# Design review: an antibody Fv against a GIY-YIG domain-containing protein

The target was a GIY-YIG domain-containing protein from the Bacteroidota/Chlorobiota group.

Target sequence: MKTKKDLKEEYKQMKFKMGIFQIRNTINGKVYIEGSINLNAIWNRHRMQLNFGVHPNLNLQNEWQEFGEENFRYEILAEIEHKENETADYNKEIKLLESMYIEELEPFEEKGYNKKIKK

Starting Fv, numbered sequentially along each chain: VH: QVQLQQSGPRLVRPSQTLSLTCAISGDSAKNGININSWIRQSPSRGLEWLGRTPPIPPGRNDYAVSVKSRITVNPDTSRNQFTLQLNSVTPEDTALYYCARTELIVRDGKIIIKYYWGQGTLVTVSS VL: QSALTQPASVSGSPGQSITISCTGTSSDVGRYDSVNWYQQHPDKAPKVLLYEGSERPSGVSSRFSGSKSGNTASLTISGLQAEDQADYHCSSKPNPRIWVFGGGTKLTVL

All structures and binding effects were computed, and none was tested experimentally.

## 1. VH V106→S

Our calculations indicated that VH V106→S disfavored complex formation, so the starting design remained the reference. In CDR-H3, V106 had rested against a helical patch formed by target E93, L96, L97 and M100. The serine variant could not be placed reliably, but a small polar side chain plausibly gave up that nonpolar packing.

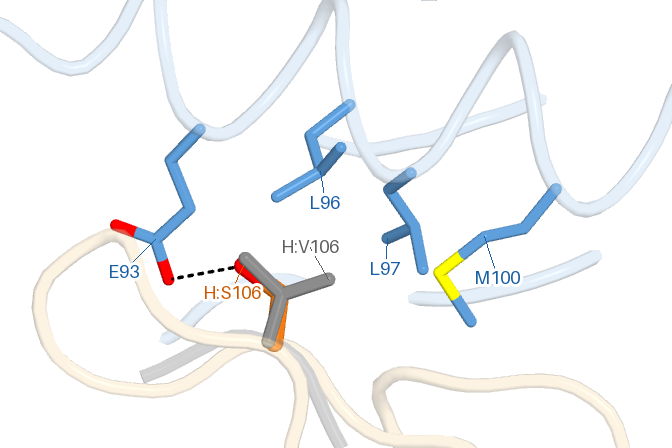
VH V106→S, with the old side chain in gray, the new one in orange, and target E93, L96, L97 and M100 in blue. In every panel, a dashed line is a polar contact in that particular model; a bond that most other predictions lack is treated as absent in the text.

## 2. VH V106→I

Under VH V106→I, the predicted affinity moved sharply downward, and valine was kept. This variant also lacked a dependable bound structure. Because isoleucine preserves hydrophobicity and branching while adding a carbon, the result suggested that the helical patch left little spare room.

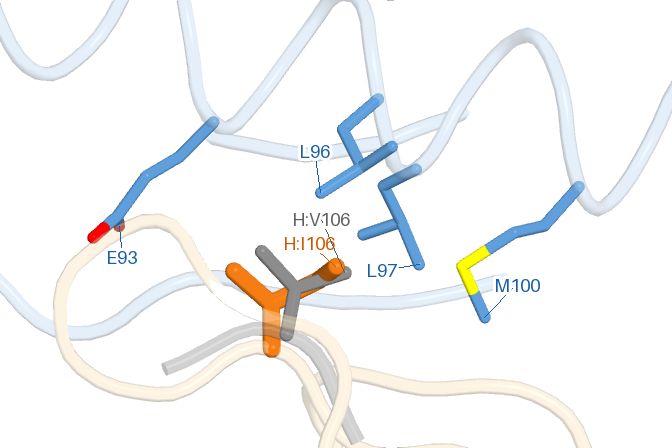
VH V106→I beside target E93, L96, L97 and M100.

## 3. VH R107→I

Benchmarked against the reference, the VH R107→I variant ranked about equally for predicted binding and was not adopted. Arginine and isoleucine both only grazed target E93 from this CDR-H3 position. Elsewhere, VH P58 lost its packing against target R24 at no evident cost.

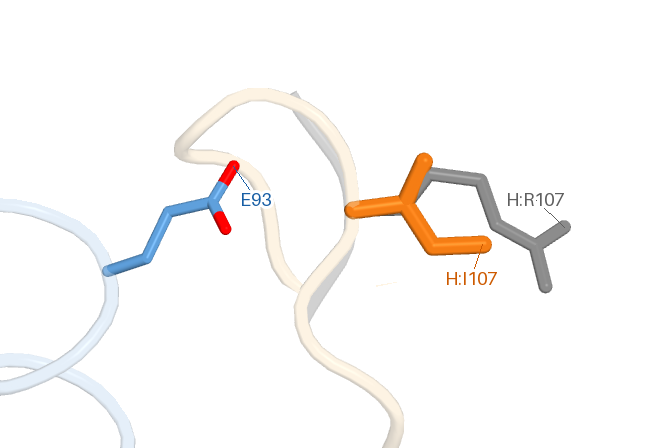
VH R107→I beside target E93.

## 4. VH R107→E

For the VH R107→E variant, the computed affinity held steady, and the reference stood. Glutamate, like arginine, made only glancing contact with target E93. With positive, nonpolar and negative side chains faring alike, this position appeared to contribute little.

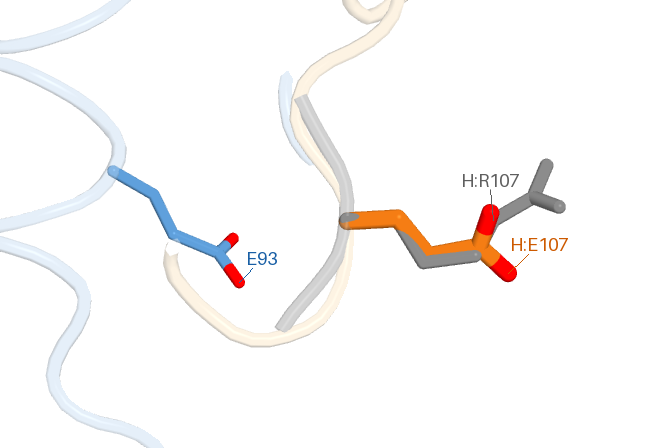
VH R107→E beside target E93.

## 5. VH I56→M

For the VH I56→M variant, binding was predicted to persist essentially unchanged, so isoleucine stayed. Both side chains reached from CDR-H2 to L77 on a target strand. That hydrophobic contact seemed to accept either a branched or a flexible partner.

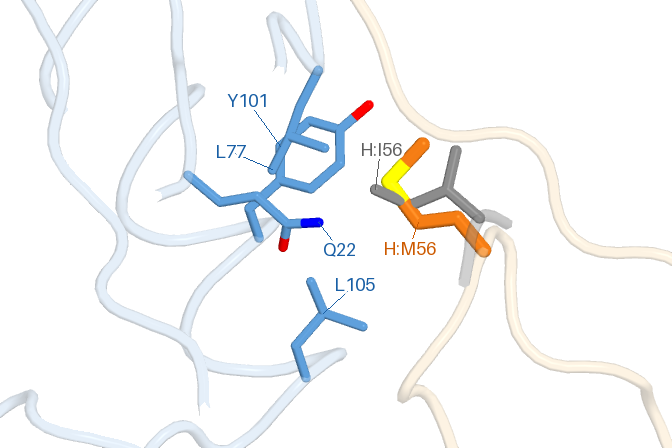
VH I56→M among target Q22, L77, Y101 and L105.

## 6. VH I111→L

Our calculations indicated that VH I111→L disfavored complex formation, and the change was dropped. I111 in CDR-H3 had leaned on target M100, whereas the leucine variant gave no trustworthy placement. The two residues are the same size, so the shifted branch point was a possible cause.

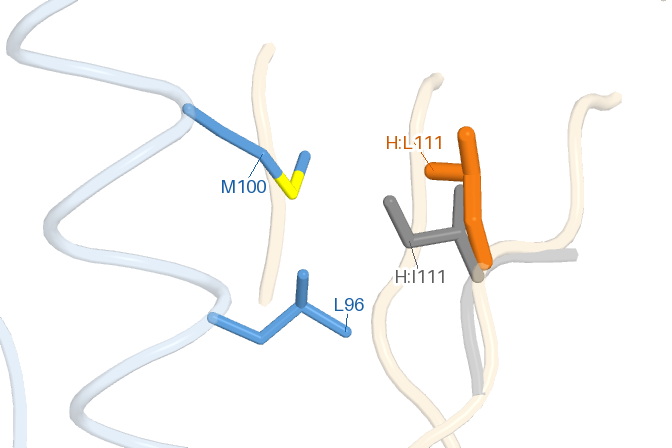
VH I111→L beside target L96 and M100.

## 7. VL N95→S

Under VL N95→S, the modeled affinity moved upward, and this variant became the reference. Neither asparagine nor the smaller serine kept a consistent contact with the target from this CDR-L3 position, so the contacts did not explain the gain.

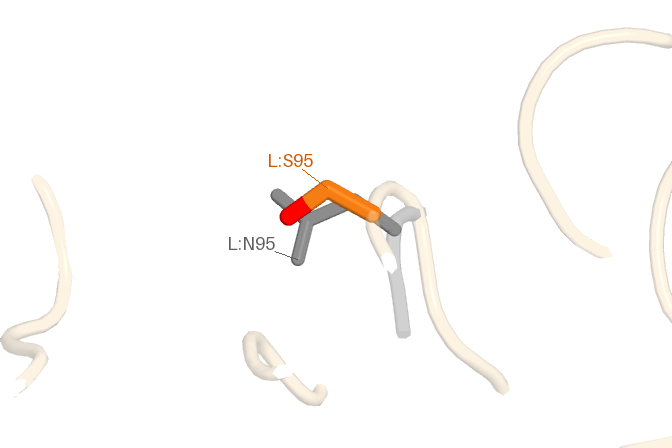
VL N95→S, with no target residue near enough to be drawn.

## 8. VH I111→T

Benchmarked against the new reference, the VH I111→T variant ranked about equally for predicted binding and was not carried forward. Threonine preserved the packing against target M100. It branches at the beta carbon, as isoleucine does and leucine does not, which suggested that shape mattered more here than hydrophobicity.

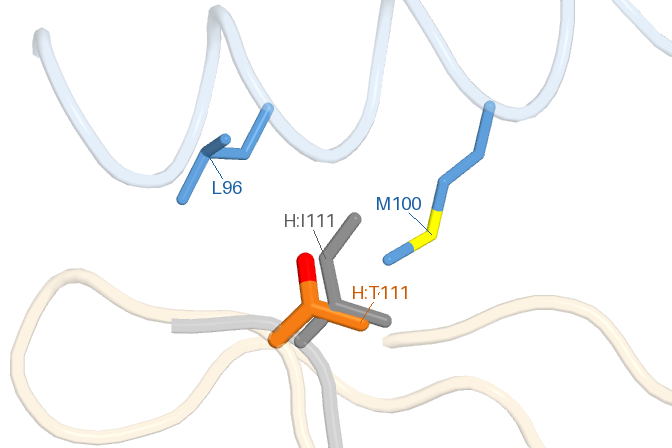
VH I111→T beside target L96 and M100.

## 9. VL R97→S

For the VL R97→S variant, the predicted affinity declined steeply, and arginine was retained. In the reference, this CDR-L3 residue hydrogen-bonded to the backbone of target E104 and formed a salt bridge with target E106, despite lying near the positive target K111. The serine variant's position was uncertain, but a short, neutral side chain presumably could not replace those interactions.

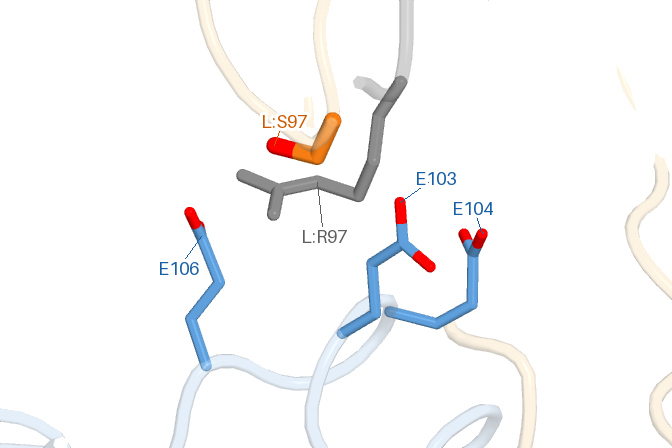
VL R97→S beside target E103, E104 and E106.

## 10. VH P54→I

For the VH P54→I variant, binding was predicted to improve greatly, and the change joined VL N95→S in the reference. Proline had made no lasting target contact from CDR-H2, whereas isoleucine packed against E104 and L105 on the target helix.

Neighboring contacts also shifted. VH I56 gained packing with target Y101, VH P57 took over target R24 from VH P58, and VH P58 met target G29. VH N31 and I33 lost contact with target I80 and M100, respectively. The gain may have reflected both the added nonpolar surface and a loop freed from proline's backbone constraint.

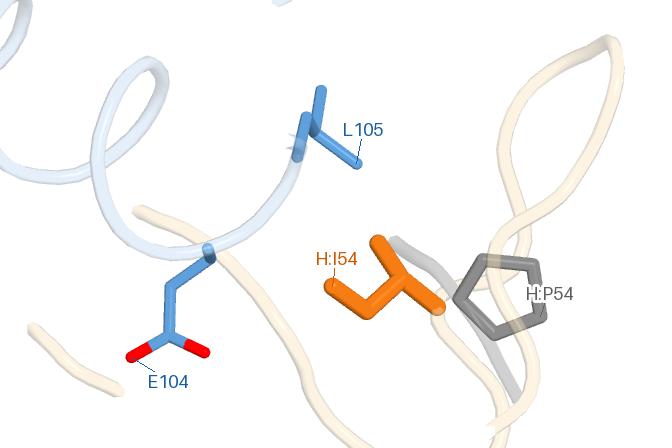
VH P54→I beside target E104 and L105.

## 11. VH L104→V

Our calculations indicated that VH L104→V was roughly neutral toward complex formation, leaving the reference unchanged. Valine maintained this CDR-H3 position's contact with target M100, while VH R60 stopped packing against target K111. Leucine's extra length apparently added little.

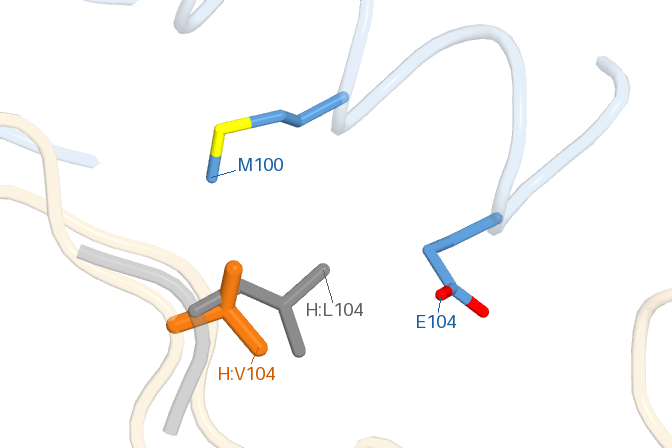
VH L104→V beside target M100 and E104.

## 12. VH I33→W

Under VH I33→W, the expected affinity moved far downward, and the change was rejected. I33 in CDR-H1 had lain against target Y101 and E104; tryptophan kept both and also reached target M100. However, VH P58 and R60 lost their packing with target G29 and K111, respectively. The bulky ring may have gained local contact at the expense of CDR-H2's fit.

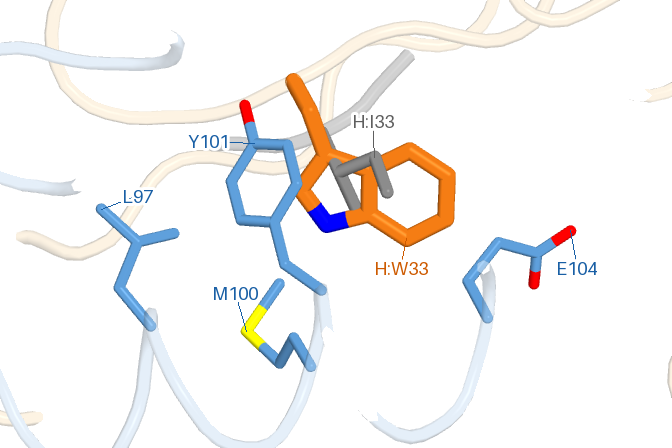
VH I33→W among target L97, M100, Y101 and E104.

## 13. VH P57→E

Benchmarked against the reference, the VH P57→E variant ranked far lower for predicted binding, so proline stayed. Glutamate retained the backbone hydrogen bond to target Q22 and the packing against target R24, but formed no salt bridge with that arginine. VH I56 also lost contact with target Y101. These modest differences did not fully explain the drop, although proline's rigidity may have held CDR-H2 in a useful shape.

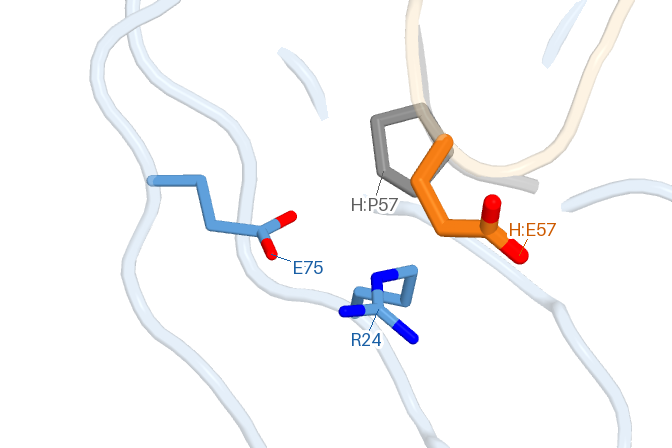
VH P57→E beside target R24 and E75.

## 14. VH L104→R

For the VH L104→R variant, the computed affinity improved, and it became the reference. Arginine packed against target M100 as leucine had, and added salt bridges to target E103 and E104. Its aliphatic stem and charged tip probably suited this boundary between nonpolar and acidic surface. Elsewhere, VH I33 regained target M100, VH I111 lost target L96, and VH D108 came near the like-charged target E86.

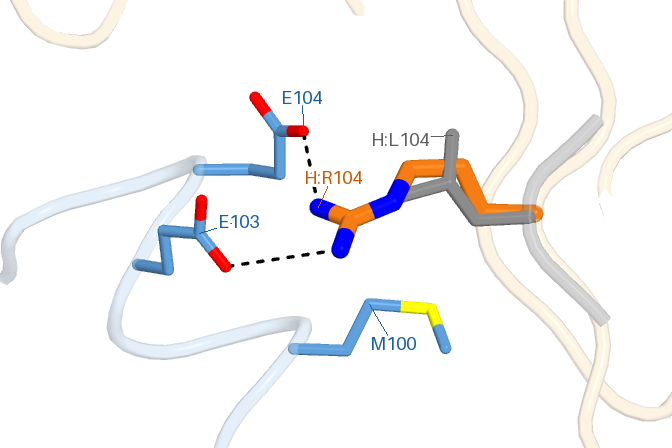
VH L104→R beside target M100, E103 and E104.

## The resulting design

The best design combined VH P54→I + VH L104→R + VL N95→S. It ranked far above the start for predicted binding, and its interface was modeled with confidence.

Final Fv: VH: QVQLQQSGPRLVRPSQTLSLTCAISGDSAKNGININSWIRQSPSRGLEWLGRTIPIPPGRNDYAVSVKSRITVNPDTSRNQFTLQLNSVTPEDTALYYCARTERIVRDGKIIIKYYWGQGTLVTVSS VL: QSALTQPASVSGSPGQSITISCTGTSSDVGRYDSVNWYQQHPDKAPKVLLYEGSERPSGVSSRFSGSKSGNTASLTISGLQAEDQADYHCSSKPSPRIWVFGGGTKLTVL

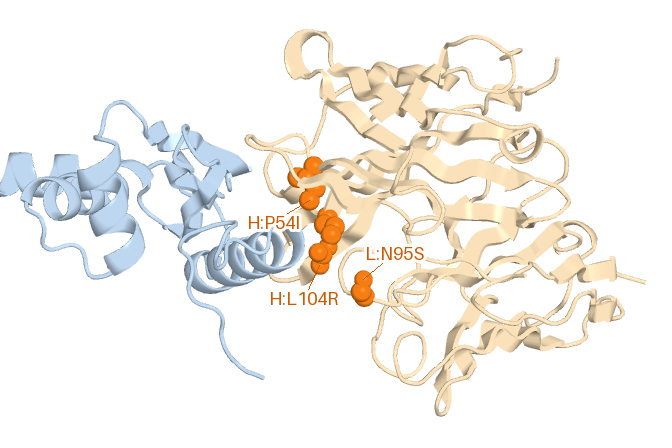
The whole final complex, with the target in pale blue, the binder in pale orange, and VH I54, VH R104 and VL S95 as orange spheres.

## What the predictions favored

The predictions favored closely fitted, medium-sized side chains along the target's helical stretch from E93 to L105: valine at VH 106, isoleucine at VH 33 and 54, and a beta-branched residue at VH 111. Against the target strands, they favored proline at VH 57 and accepted isoleucine or methionine at VH 56.

Near the target's acidic E103, E104 and E106, they favored long, positive side chains. Arginine was preferred at VH 104 and VL 97, although VL R97 was not among the final model's contacts. VH R52 and R60 also formed salt bridges there but were never varied. Serine was preferred to asparagine at VL 95 for unexplained reasons, and VH 107 tolerated either charge.

The changes to avoid were extra bulk at VH 33 or 106, serine at VH 106 or VL 97, leucine at VH 111, and glutamate at VH 57. Overall, the models favored a binder that covered the helix's nonpolar face without crowding it and reached the adjoining acidic residues with arginine.